# Substitutions at the interface between a minibinder and FliS

The target is the flagellar secretion chaperone FliS from Eubacteriales: MTMYATANLQDRYKQDYVSTASPIDLVIMLYDGCVKQMKLAKIHLEDGNKSNYLESMEKAEDIILELIRSLNLKIEMSNDLLDLYQFMVNELVSITFSEEIERIDPIIKMMSELRESWVAAKASLGSAYHTEDG

The starting design is a 66-residue minibinder: VNPTEAELREFARLLVAMYSDEPPPPSARPSTPESIRERARYLEEYRAGRITAPDLLFLYGRVYLR

The two are predicted to dock like this:
Amino acid sequence: MTMYATANLQDRYKQDYVSTASPIDLVIMLYDGCVKQMKLAKIHLEDGNKSNYLESMEKAEDIILELIRSLNLKIEMSNDLLDLYQFMVNELVSITFSEEIERIDPIIKMMSELRESWVAAKASLGSAYHTEDG
Amino acid sequence: VNPTEAELREFARLLVAMYSDEPPPPSARPSTPESIRERARYLEEYRAGRITAPDLLFLYGRVYLR
């Protein structure tokens, strides 16, 4: 179930009225959440907290699955991004059972760096919009 | 990679389109056998640590733009 599917009319009006998150903002928040959960998983495993480790890994995987589910596959590039996300999910699943937690560091790095691509895109559209009106 | 401001704007529109119901930018083009091999090479470069993830994503987008 997606967050959008569970929203009611009152929540939609509040979001529109107070502050409307753009699609890019929502993607950035999902990236931040995924990175947070991966970092928590490392801490939990190092502390011997196996149950919390599994929960954090599951949450990270679920966030990437949400990023996949939300892709507009009418855009050809979405298939390349889907392939990257699928690689990450497959790797996280493998890491979950092997507990070779250092393998998670490249995934954290990749998500963190890709986040910056979305941030730069947001800035570029703001700059382009501002420049074009000037 | 040294993109122009116009290239960055087109790339940003492509990124937005991937998470909206918008059509692709008019400059987007379909895959070719050469573009497919090019994307596979970029992924290899990323896995080898020779390019960053933002570079990989931008290079993927550049394949579809022009």

The site on FliS is mostly helical. Its nonpolar residues, including I24, V27, M77, L114 and W118, are accompanied by polar N72 and acidic E76, D80 and E113. The binder's first helix reaches target W118 and the loop carrying N72, while its second and third helices meet target D80, L84 and M110. All structures and binding effects described here are computed, not measured.

## 1. L14Y+Y60M

The design with L14Y+Y60M ranks lower than the start. In helix 1, binder Y14 keeps leucine's contact with target M77 and also reaches I75. In helix 3, binder M60 still meets target D80 but loses L84. That loss may outweigh the gain, although neither substitution is tested alone.

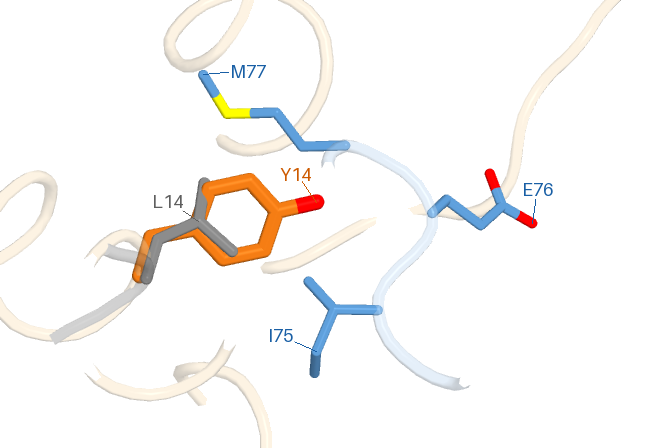
L14Y is shown with target I75, E76 and M77, with the old side chain gray, the new one orange and target residues blue. Each close-up shows one of several predicted models, with close polar atoms joined by dashes; only those that persist from model to model count as bonds in the text.

## 2. S20T+D21G+A48R+P54D

Predicted binding is much weaker with S20T+D21G+A48R+P54D, and the binder cannot be placed reliably. Beforehand, the backbone of binder loop residue S20 hydrogen-bonds to target N72, and binder P54 rests against target E113. The other two positions make no consistent contact. An aspartate beside that glutamate could cause repulsion.

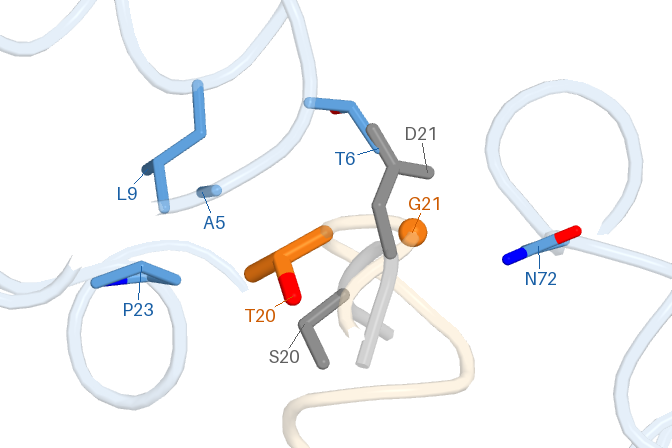
S20T+D21G is shown with target A5, T6, L9, P23 and N72.

## 3. V16I+E22K+Y46N+L57M

V16I+E22K+Y46N+L57M scores far below the start and gives no dependable complex. It alters packing in every binder helix: V16 against target I24, Y46 against target M110, and L57 against target M77 and L114. Binder E22 only grazes target N72. Disturbing several nonpolar contacts together may explain the result.

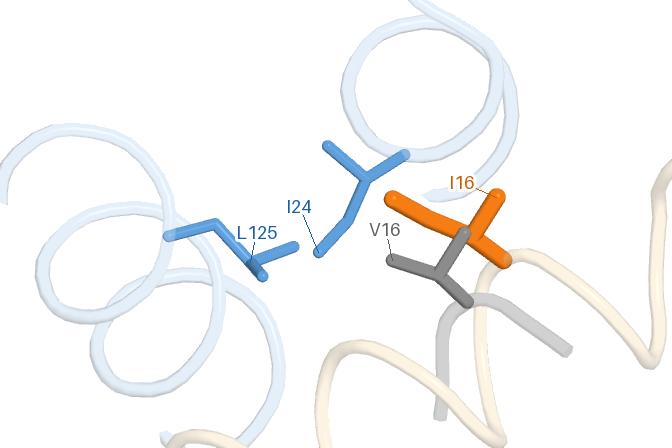
V16I appears beside target I24 and L125.

## 4. A17N+L56K

A17N+L56K is expected to hurt considerably, and the binding arrangement becomes uncertain. Binder A17 originally lies against target I75, and binder L56 against target L84. Both partners are hydrophobic, so an amide and a charged amine are plausibly poor replacements.

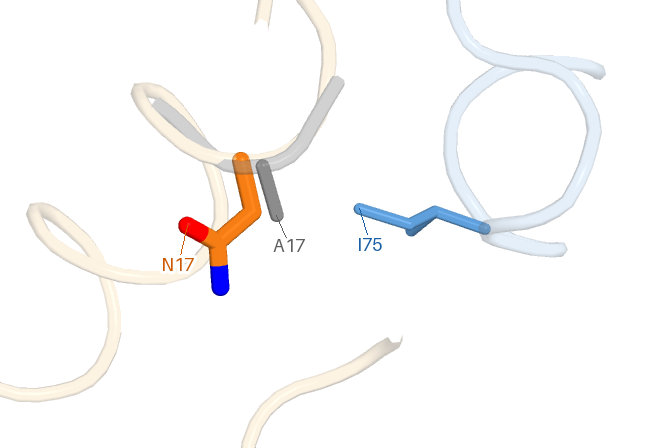
A17N appears beside target I75.

## 5. M18L+Y19Q+S20T+L43A

M18L+Y19Q+S20T+L43A ranks higher and becomes the running best. At the end of helix 1, binder L18 preserves the backbone hydrogen bond with target N72 and most of methionine's packing, though not that with target W118. Binder Q19 retains tyrosine's hydrogen bonds to target Y85 and the L67 backbone, adding one to target S70.

Binder T20 trades a backbone bond to target N72 for packing against P23, and binder A43 gives up a marginal contact with target L84. Binder A17 and Y46 also lose contacts. The helix end may fit better with less bulk, but no single substitution can be credited.

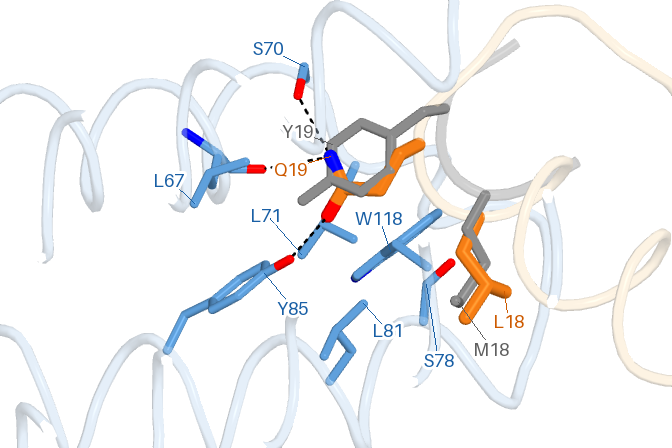
M18L+Y19Q is drawn among target L67, S70, L71, S78, L81, Y85 and W118.

## 6. F11L+R13F

By the score, F11L+R13F is far inferior to the running best. In helix 1, binder L11 loses a faint contact with target M77, while F13 meets target L125 as arginine did. Binder L15 and L18 lose target S117 and L81, respectively, although binder A17 regains its bond to target N72. These modest changes do not readily explain so large a drop.

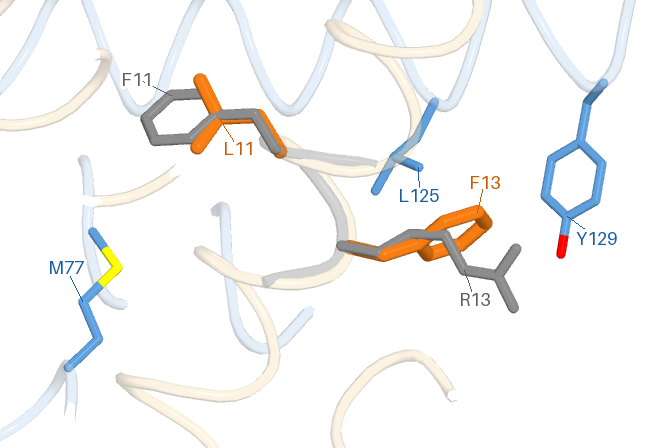
F11L+R13F is shown with target M77, L125 and Y129.

## 7. T20W+S31M

T20W+S31M ranks much lower, with no reliable placement of the binder. Both positions lie in binder loops, where T20 touches target P23 and S31 hydrogen-bonds to target E76. Tryptophan may be too bulky, and methionine lacks serine's hydrogen-bonding hydroxyl.

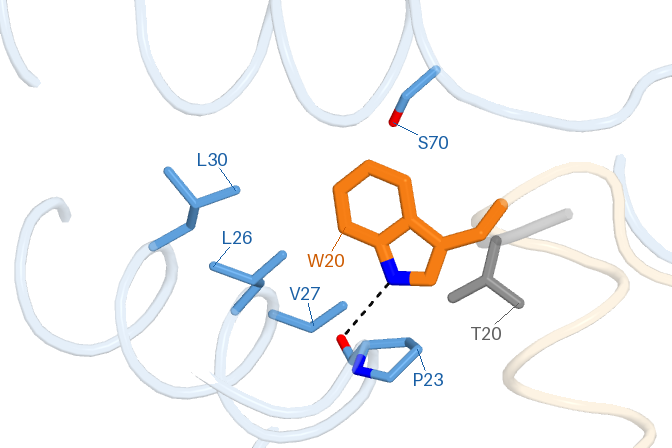
T20W is drawn among target P23, L26, V27, L30 and S70.

## 8. L15M+A17E+R39M+Y64G

With L15M+A17E+R39M+Y64G, predicted binding is far weaker and the geometry is unresolved. In the running best, binder R39 forms a salt bridge with target D80, which also accepts a hydrogen bond from binder Y64. Neither replacement can make those interactions. Altering binder L15, against target W118, or placing a charge near target I75 may add to the cost.

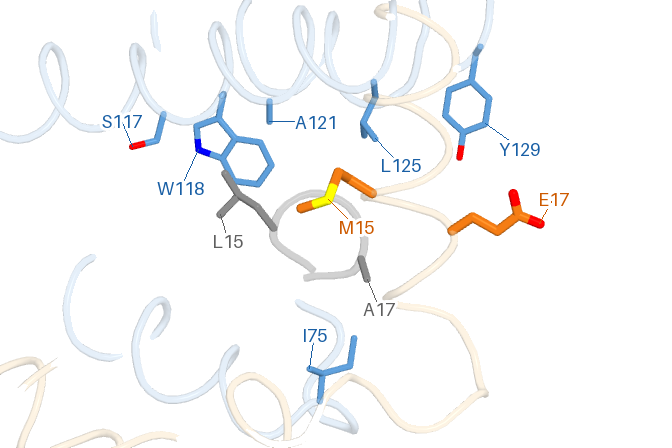
L15M+A17E is overlaid on the earlier design's pose, with target I75, S117, W118, A121, L125 and Y129.

## 9. T52K+Y64F

T52K+Y64F scores below the running best. Binder K52, in a loop, makes fuller contact with target E113, and binder Y46 and L56 gain packing. Binder F64 still lies against target E76 and M77 but loses target D80, including the hydrogen bond. This suggests that the tyrosine hydroxyl matters, though its effect is not isolated.

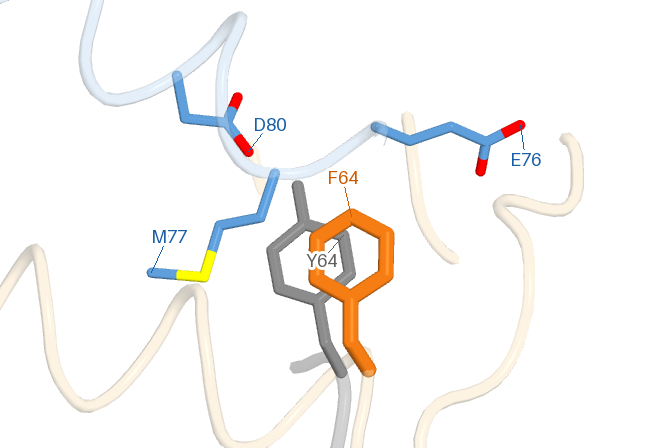
Y64F appears with target E76, M77 and D80.

## 10. R41E+P54A

R41E+P54A is expected to help, and both substitutions are carried forward. Binder position 41, in helix 2, has no consistent target contact before or after. In helix 3, A54 only brushes target E113, where proline packed, but binder T52 now settles against that glutamate and binder A53 against target M110. Removing the proline ring may let its neighbours seat more closely.

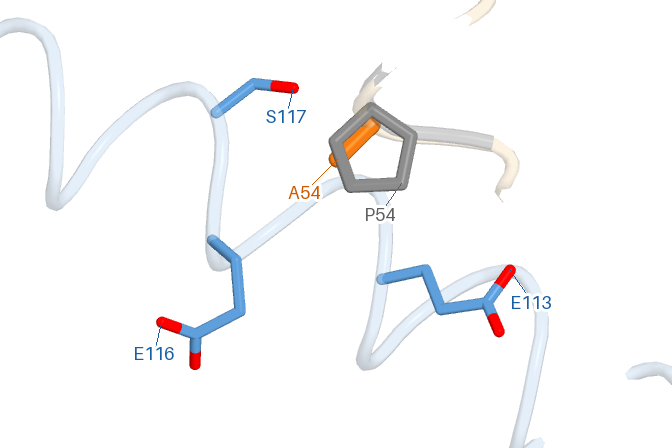
P54A is shown with target E113, E116 and S117.

## 11. Q19V

Q19V is superior by the score and joins the running best. Binder V19 keeps contact with target V27 and W118, while giving up glutamine's hydrogen bonds and its packing against target L71, L81 and Y85. Nearby, the backbones of binder A17 and T20 regain hydrogen bonds to target N72, and A17 again meets target I75, although binder R9 and L18 lose some packing.

Here the gain belongs to one substitution. A compact hydrophobic residue probably avoids the cost of burying an amide and lets the adjoining backbone approach the target loop.

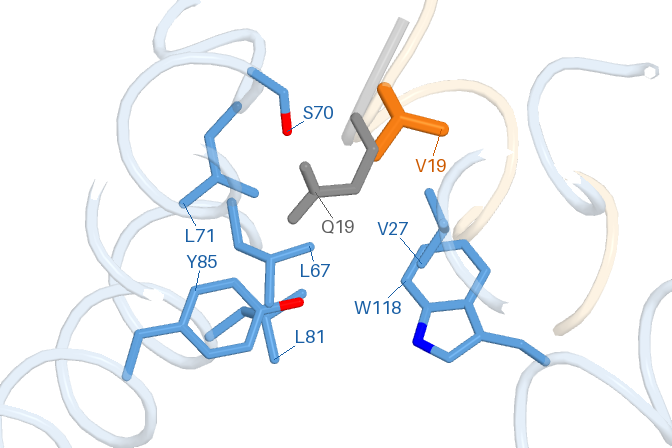
Q19V is drawn among target V27, L67, S70, L71, L81, Y85 and W118.

## 12. L15M+V16I+A53Y+G61K

L15M+V16I+A53Y+G61K ranks far lower. Binder M15 adds target A121, binder I16 exchanges target Y129 for L125, and binder K61 finds no steady partner. Binder Y53 hydrogen-bonds to target S117 but loses M110. Despite gains elsewhere, binder L57 loses target M77 and L114, suggesting that the larger side chains push helix 3 out of position.

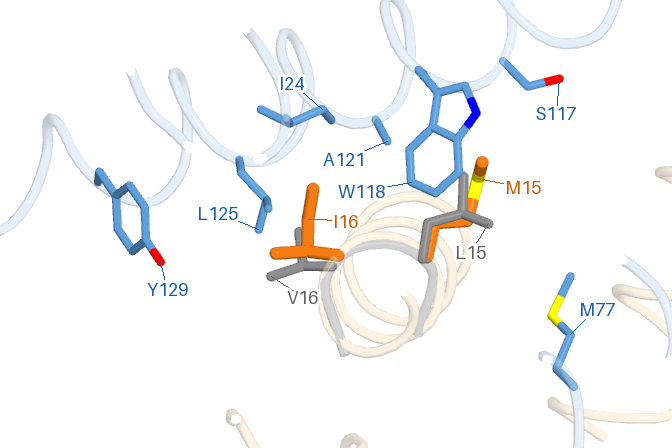
L15M+V16I appears with target I24, M77, S117, W118, A121, L125 and Y129.

## 13. A12D+A54V

A12D+A54V makes predicted binding much weaker. Binder D12 gains a hydrogen bond to target S124 but loses alanine's contact with target L125, and its charge may be poorly tolerated against target A121. Binder V54 contacts target E113 while binder T52 loses it, echoing the arrangement with proline.

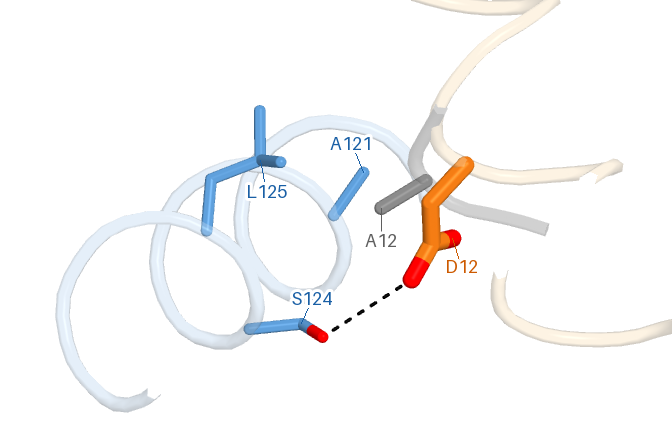
A12D is shown with target A121, S124 and L125.

## 14. L15F+A54S+L57V+Y64S

L15F+A54S+L57V+Y64S scores far below the running best and yields no trustworthy complex. Judging from the earlier contacts, binder F15 could crowd target W118, and binder V57 may fall short of target M77. Binder S64 lacks the ring that lay against target E76 and M77, while S54 changes a residue only lightly engaged.

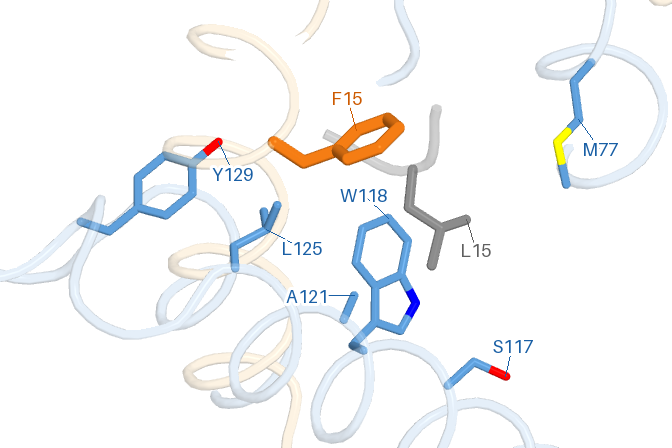
L15F is overlaid on the earlier design's pose, with target M77, S117, W118, A121, L125 and Y129.

## 15. A54S+L57I

A54S+L57I is expected to hurt greatly. In helix 3, binder S54 adds a hydrogen bond to the backbone of target E113, whereas binder I57 keeps target L114 but loses M77. Isoleucine branches closer to the backbone than leucine, so shape may matter as much as hydrophobicity, though the serine could also contribute.

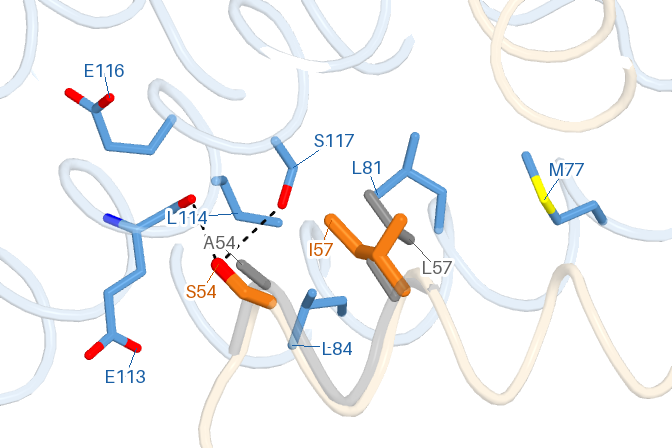
A54S+L57I is drawn among target M77, L81, L84, E113, L114, E116 and S117.

## 16. L18M+V19Y+T20S+A54P

L18M+V19Y+T20S+A54P, which restores the starting residues at these positions, is far inferior by the score. Binder M18 and Y19 recover their broad contacts, including those with target L81 and Y85, respectively. However, binder S20 scarcely reaches target P23 and N72, and binder L15, T52 and A53 lose packing as P54 returns to target E113. The reverted positions evidently matter as a group, since the retained R41E+L43A does not preserve the gain.

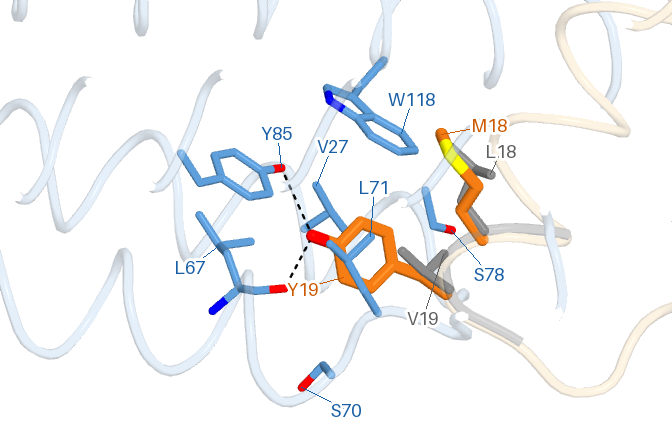
L18M+V19Y appears with target V27, L67, S70, L71, S78, Y85 and W118.

## The final design and what FliS favors

Design 11 is the best overall and ranks far higher than the start. It carries M18L+Y19V+S20T+R41E+L43A+P54A.

Its sequence is: VNPTEAELREFARLLVALVTDEPPPPSARPSTPESIRERAEYAEEYRAGRITAADLLFLYGRVYLR

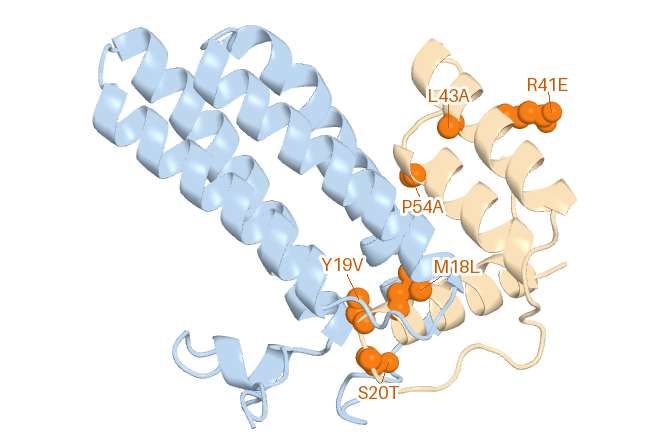
The final complex shows the target in pale blue and the binder in pale orange, with side chains that differ from the start as orange spheres.

The predictions favor a compact nonpolar face on binder helix 1: A12 against target A121 and L125, L15 against target W118, V16 against target I24, and L18 against target I75 and M77. Valine at binder position 19, facing target V27 and W118, has the most direct support. Around it, the backbones of binder A17, L18 and T20 hydrogen-bond to target N72.

Elsewhere, the preferences are inferred from combined substitutions. They point to alanines at binder positions 53 and 54 near target E113, leucine at 57 spanning target M77 and L114, and tyrosine at 60 reaching target L84. Target D80 appears best served by the positive charge of binder R39 and the hydroxyl of binder Y64, and target E76 by binder S31.

The predictions disfavor charges against nonpolar patches, extra bulk at binder positions 20 and 53, and loss of the partners of target D80. Additional contacts from one side chain appear to offer little when its neighbours lose theirs.